A glutamate on an exposed strand marks this site on a Pseudomonas chagasin (proteinase inhibitor I42), with neighboring strands and a loop completing the surface. The binder is a nanobody, numbered sequentially rather than by an antibody scheme. All structures and binding outcomes here are computed predictions, not experimental measurements.

Target: MINAYRLPLLAGLVLLSACASPSKSLQVQKQSQCPISLQAGQQLILSLPSNPTTGYRWTVQEDAAAVLKALGPEVYSSEEDSDLVGGDGHSTWRFQATEPGEAQLLLTYAQPWDTSTAPADTFDCQIRVR

Starting nanobody: DVQLQASGGGSVQAGGSLRLSCVASQNILDLPGIGWYRQVPGSQRERVALIIGGAALYAGSVEGRFTISRDNAKNSIYLQMNNLKPEDSAVYYCRAKKGRFYWGQGTQVTVSS

Initially, binder framework residue Y37 hydrogen-bonds to that glutamate, target E62, and binder R47 forms salt bridges with target E62 and D124. CDR2 lies against target Q61, L106, T108 and loop residues T117 to P119. CDR1 reaches target T115, and CDR3 meets target V60, Q61 and D63. Each round makes one or more swaps in the template, the best binder so far.

## Round 1: G33M

G33M in CDR1 lowers predicted affinity. The glycine only grazes target Q61, whereas methionine packs against target E62. Binder R95 and K97 gain polar contacts, but binder Y37 and R47 stop packing on target E62, and binder L29 on target T115. The added bulk may disturb more than it contributes here.

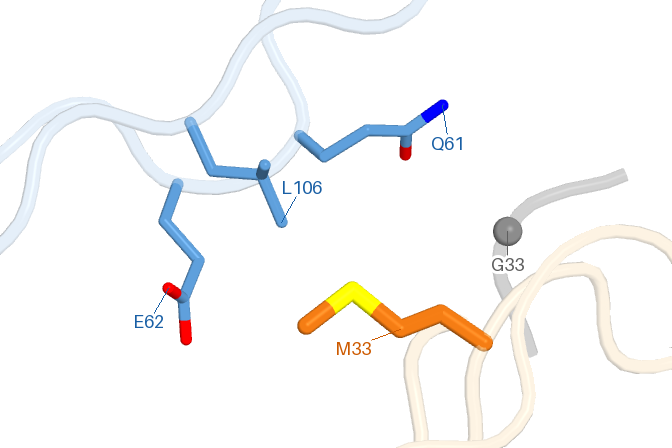
G33M (old side chain gray, new orange) with target Q61, E62 and L106 (blue). Only one of the repeated predictions is pictured each time, with dashes for its possible hydrogen bonds; the discussion ignores those that don't recur across predictions.

## Round 2: D30S

With D30S in CDR1, the modelled interaction gets stronger, and this variant becomes the template. Neither residue holds a lasting contact with the target, but the backbone of binder P32 gains a hydrogen bond to target Q61. Any benefit is probably indirect, perhaps through loop shape.

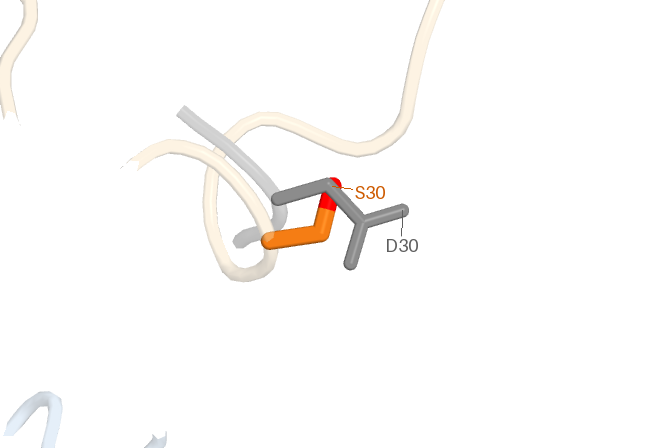
D30S, with no target residue near enough to draw.

## Round 3: F101G

F101G in CDR3 is expected to hurt badly. The phenylalanine rests against target Q61 and D63, and glycine offers no replacement. Binder L29, P32 and G54 also lose contacts, suggesting that the ring helps seat this template.

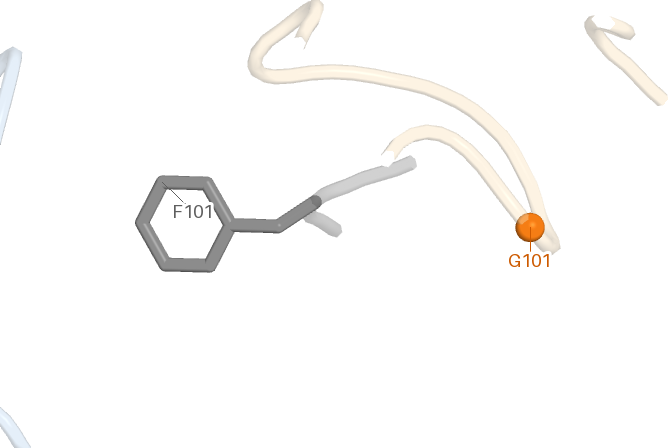
F101G, with the old binder laid onto the new pose and no target residue in range.

## Round 4: P32V, L57F, R100G

Together, P32V in CDR1, L57F in CDR2 and R100G in CDR3 increase predicted affinity, and all are carried forward. F57 keeps the leucine's contact with target L106 and extends to target T122, as suits a broad ring over nonpolar groups. V32 gives up the backbone bond to target Q61, and position 100 has no stable contact either way.

Elsewhere, binder L50 meets target E62, binder L29 trades packing for a backbone bond to target T115, and the backbone bond to target T117 passes from binder G54 to G53. This round cannot apportion the credit.

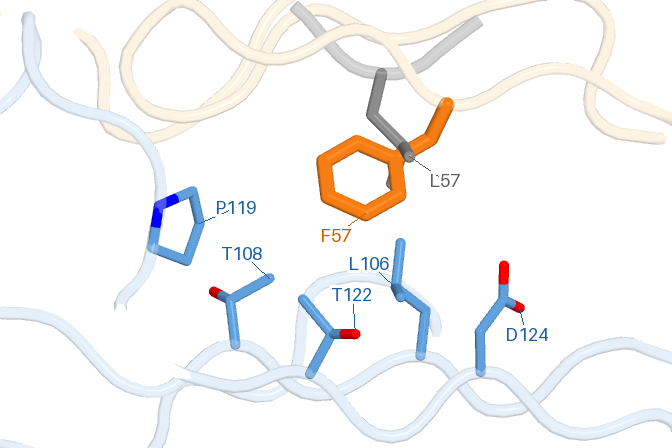
L57F with target L106, T108, P119, T122 and D124.

## Round 5: G33M, F101G

The variant combining G33M and F101G is predicted to bind more tightly and becomes the template. Position 33 still only brushes target Q61, and position 101 stops packing against it. Binder K97 now hydrogen-bonds to that glutamine's side chain and backbone, while binder R95 loses its bond there.

Each swap is unfavorable alone on an earlier template, so the pair may compensate for each other, or the intervening swaps may have changed their context.

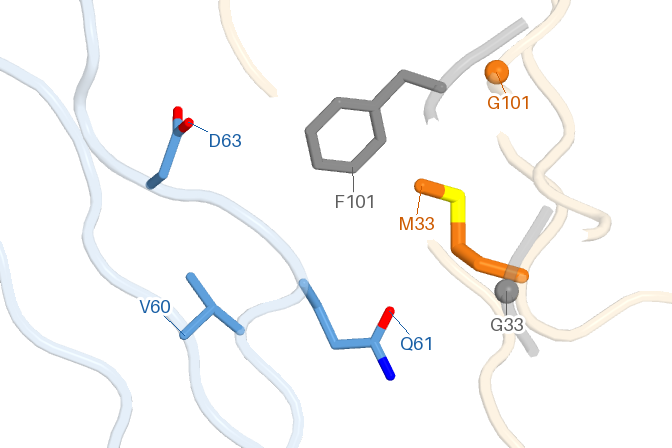
F101G and G33M with target V60, Q61 and D63.

## Round 6: L29W, I52D, F57N

Predicted affinity falls steeply with L29W in CDR1 plus I52D and F57N in CDR2, and no reliable pose emerges. In the template, I52 covers target Q61 and T108, F57 covers target L106 and T122, and the L29 backbone bonds to target T115. Polar replacements plausibly forfeit the CDR2 packing, though the bulky tryptophan may also contribute.

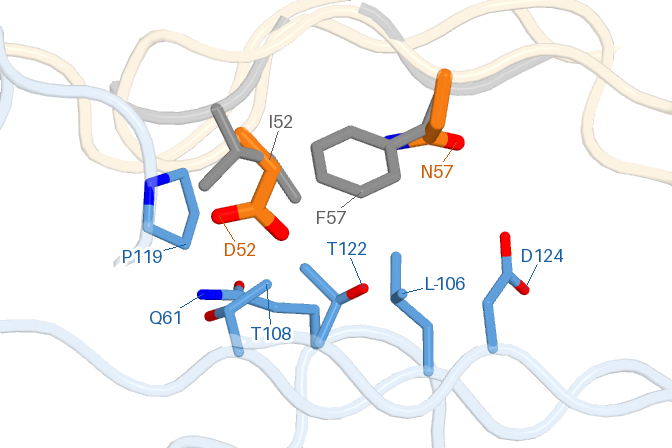
I52D and F57N laid onto the earlier pose, with target Q61, L106, T108 and T122.

## Round 7: L31R

L31R in CDR1 makes the modelled interaction much weaker. Both side chains merely skim target T115, yet binder L29 loses its bond to that residue, binder Y37 its packing on target E62, and binder K97 its bond to the target Q61 side chain. Leucine may support the loop in a way that a long, charged side chain cannot.

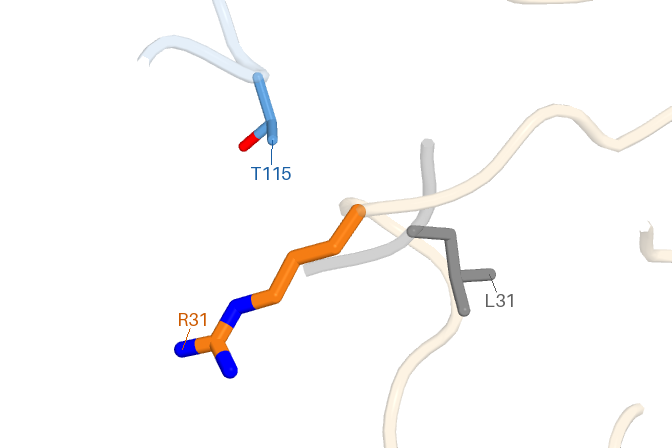
L31R beside target T115.

## Round 8: I52H

I52H is expected to hurt binding. Histidine retains the packing on target Q61 and T108, hydrogen-bonds to both and reaches target P119. The added contacts do not explain the decline, although burying a polar ring may cost more than its bonds repay.

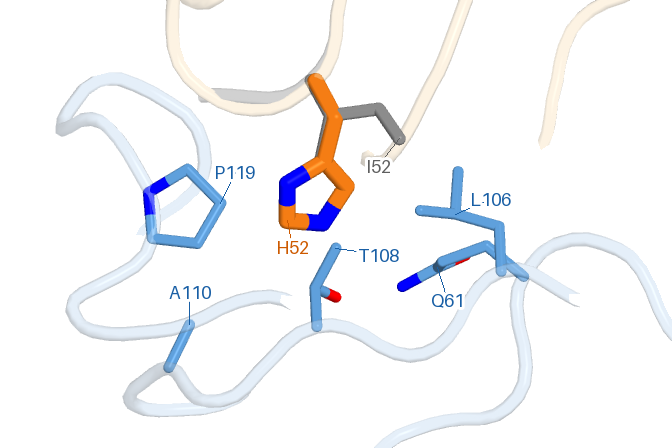
I52H with target Q61, L106, T108, A110 and P119.

## Round 9: L31H, A55I, F57M

With L31H in CDR1 and A55I and F57M in CDR2, the nanobody is predicted to bind far more weakly. Position 31 stays marginal at target T115, and position 55 still packs on target A118. M57 leaves target L106 and T122 for target D124, an acidic partner less suited to a nonpolar chain. Binder I52 and K97 also lose contacts with target Q61. No single swap can be blamed.

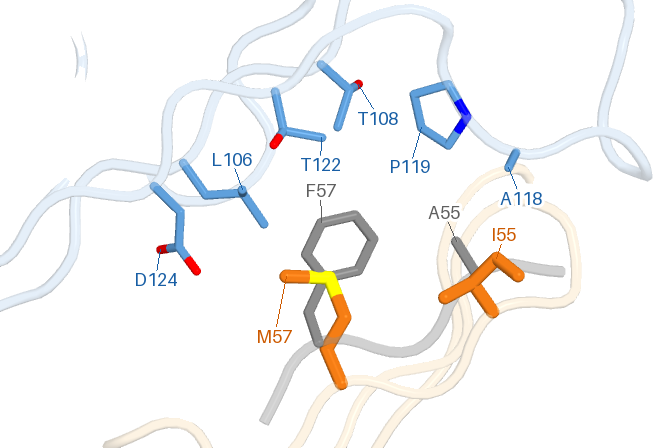
F57M and A55I with target L106, A118, T122 and D124.

## Round 10: S30D

Restoring aspartate through S30D leaves predicted affinity essentially unchanged, and the template keeps serine. Either residue makes only glancing contact with target T115. Serine's earlier advantage therefore seems to depend on its surroundings.

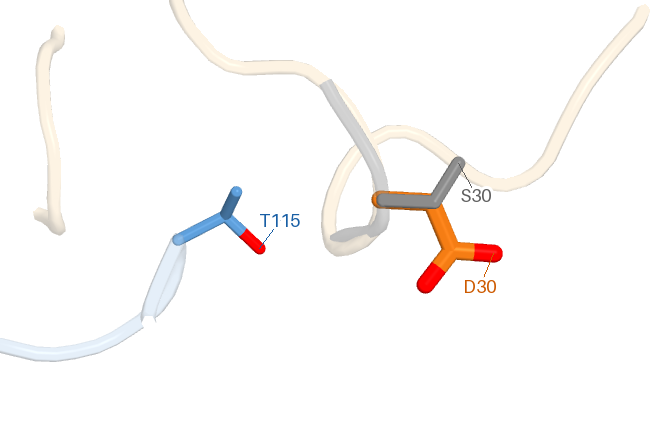
S30D beside target T115.

## Round 11: L31Y, A55H, F57L

The modelled interaction weakens sharply under L31Y, A55H and F57L. Y31 remains peripheral to target T115, H55 loses alanine's close fit against target A118, and L57 holds target L106 but not T122. Binder I52 slips from target Q61 toward P119. A poorer CDR2 fit and a disturbed CDR1 are both plausible causes.

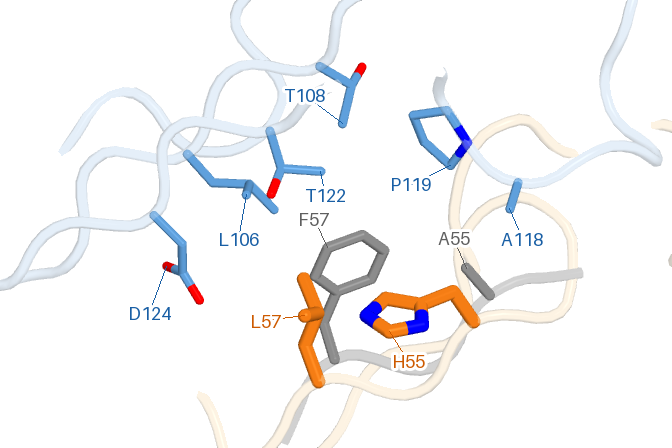
F57L and A55H with target L106, A118, P119 and T122.

## Round 12: L29F, G53I, F57Y

L29F, G53I and F57Y bring a large decrease in predicted affinity, leaving no trustworthy pose. In the template, binder G53 bonds backbone to backbone with target A118, a close approach that a branched side chain could obstruct. The new ring at 29, near target T115, and the hydroxyl at 57, near target L106, could also interfere.

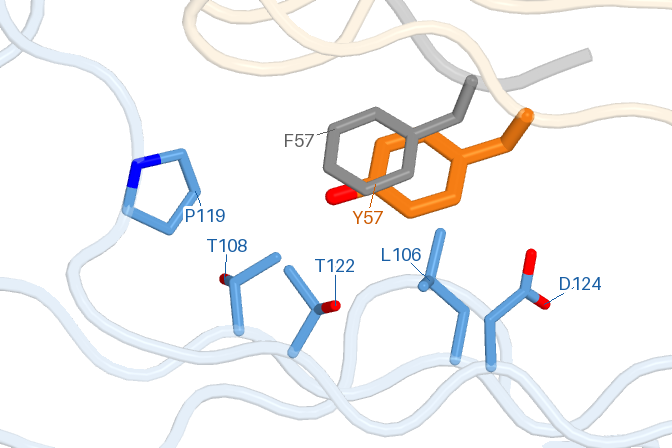
F57Y with target L106, T108, P119, T122 and D124.

## Round 13: I52V

I52V is predicted to bind about as tightly as the template, which retains isoleucine. Valine packs on the same target residues, Q61 and T108. A branched, nonpolar side chain apparently suffices, even one carbon shorter.

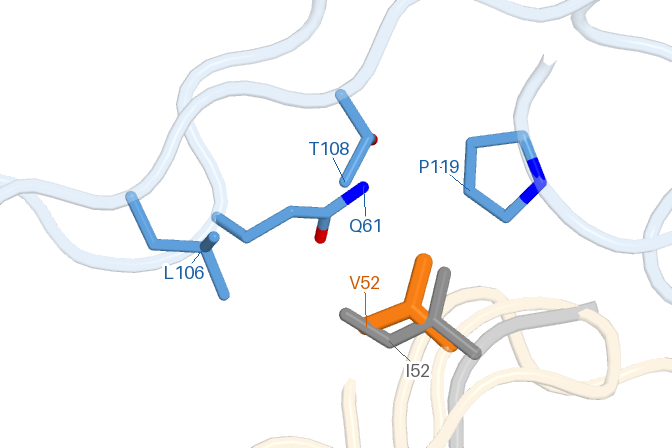
I52V with target Q61, L106, T108 and P119.

## Round 14: L50Y

L50Y in CDR2 is expected to hurt considerably. Leucine lies against target E62, whereas tyrosine packs on target L106 and hydrogen-bonds to target D124. Binder F57 loses target L106 and binder I52 loses target Q61, suggesting that the larger ring displaces its neighbors.

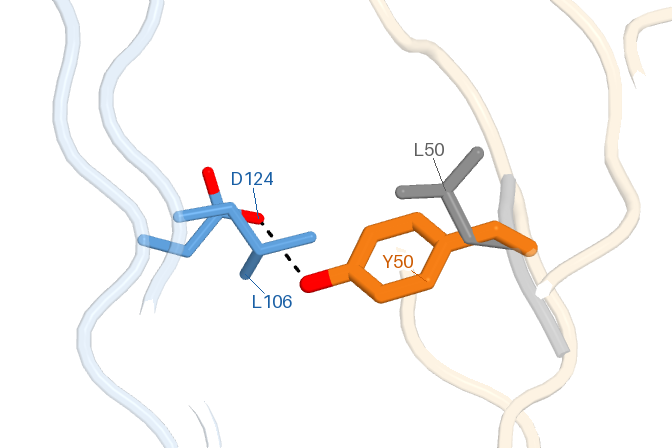
L50Y with target L106 and D124, the old binder laid onto the new pose.

## Round 15: L29F, I52H, G53Y

Combining L29F, I52H and G53Y greatly lowers predicted affinity, and the pose becomes too uncertain to read. Rings now occupy positions that meet target T115, Q61, T108 and A118 in the template. I52H alone costs less, so added bulk at 29 or 53 probably deepens the loss.

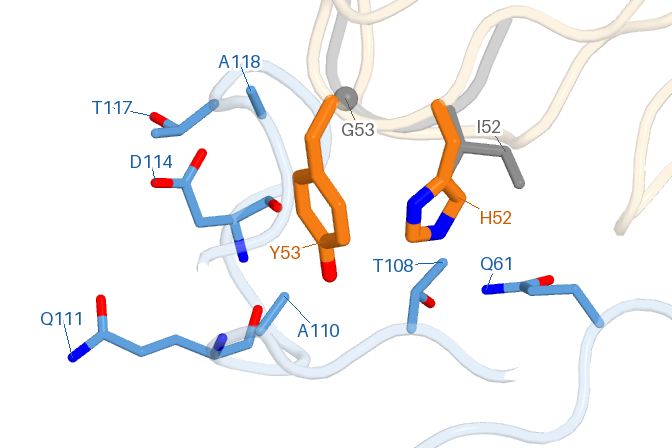
G53Y and I52H laid onto the earlier pose, with target Q61, T108, T117 and A118.

## Round 16: I52N, G53L

The pair I52N and G53L is predicted to bind much more weakly, again without a dependable pose. Asparagine removes nonpolar surface facing target Q61 and T108, while leucine may crowd the backbone pairing with target A118. Their effects cannot be separated.

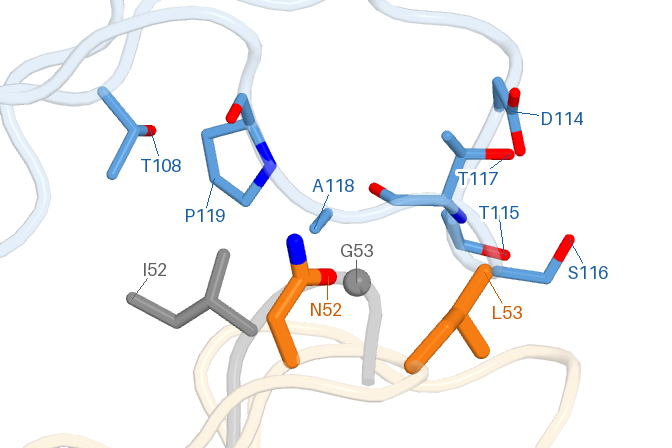
I52N and G53L laid onto the earlier pose, with target T108 and loop residues D114 to P119.

## Round 17: F57L

On its own, F57L decreases predicted affinity. Leucine keeps target L106 but falls short of target T122. Binder L50 loses target E62, and binder I52 and K97 lose contacts with target Q61. This isolates a preference for phenylalanine, whose reach may steady the wider interface.

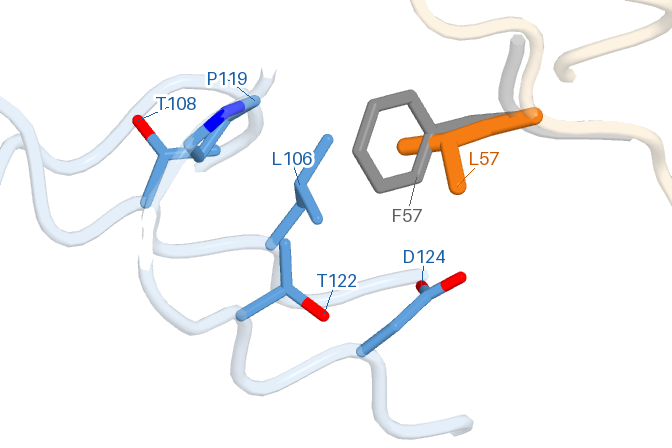
F57L with target L106, T108, P119, T122 and D124.

## Round 18: S30G, L31F, L50F

S30G, L31F and L50F leave the modelled interaction far weaker. Positions 30 and 31 drift from target T115, and binder L29 loses its bond there. F50 moves from target E62 to L106, much as tyrosine does, and binder I52 loses target T108. Crowding at 50 is plausible, but the CDR1 swaps may share responsibility.

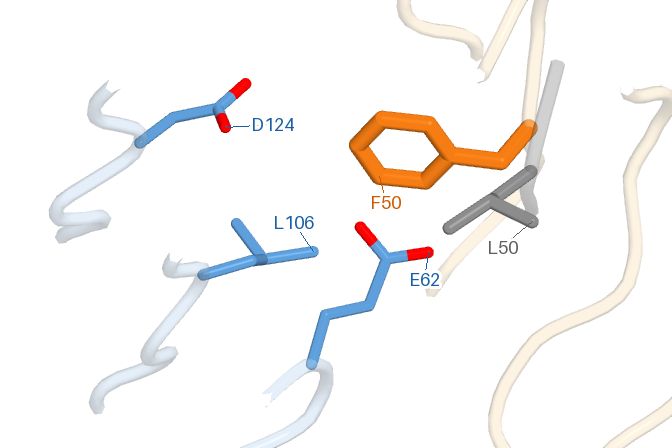
L50F with target E62, L106 and D124.

## The final design

The best design is the round 5 template, carrying D30S, P32V, G33M, L57F, R100G and F101G. Its modelled interface is confident, and it is predicted to bind much more tightly than the starting nanobody.

Final nanobody: DVQLQASGGGSVQAGGSLRLSCVASQNILSLVMIGWYRQVPGSQRERVALIIGGAAFYAGSVEGRFTISRDNAKNSIYLQMNNLKPEDSAVYYCRAKKGGGYWGQGTQVTVSS

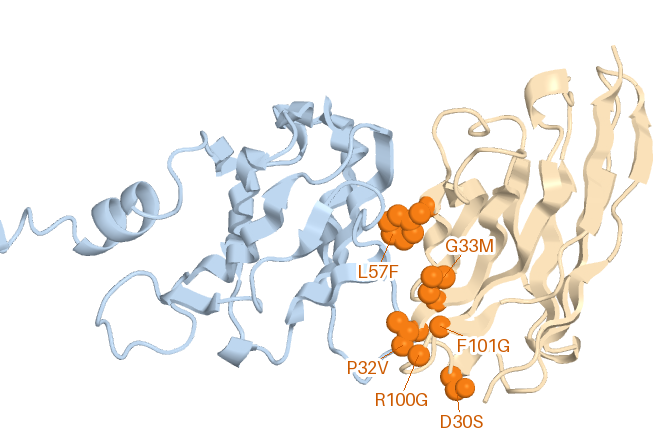
The final complex, with the target pale blue, the binder pale orange and side chains differing from the start as orange spheres.

## What the target wants

The modelled interface rests on polar partners for the target's strands: binder Y37 and R47 at target E62, R47 also at target D124, and binder K97 at target Q61. These binder positions are never swapped, so their importance is inferred from contacts.

Beside them, the predictions favor nonpolar side chains of fitting size: leucine at binder 50, isoleucine or valine at 52 against target Q61 and T108, and phenylalanine at 57 across target L106 and T122. They also favor keeping leucine at binder 31, despite its slight contact. Binder L29, G53 and A55 hold the target loop at T115 and A118, and are best left alone, although the evidence comes only from combined swaps.

The predictions disfavor aromatic rings at binder 50, polar residues at 52, arginine at 31 and, less certainly, bulk at 29, 53 or 55. G33M and F101G are favored only as a pair on the later template, and extra hydrogen bonds are no reason to give up well-fitted packing.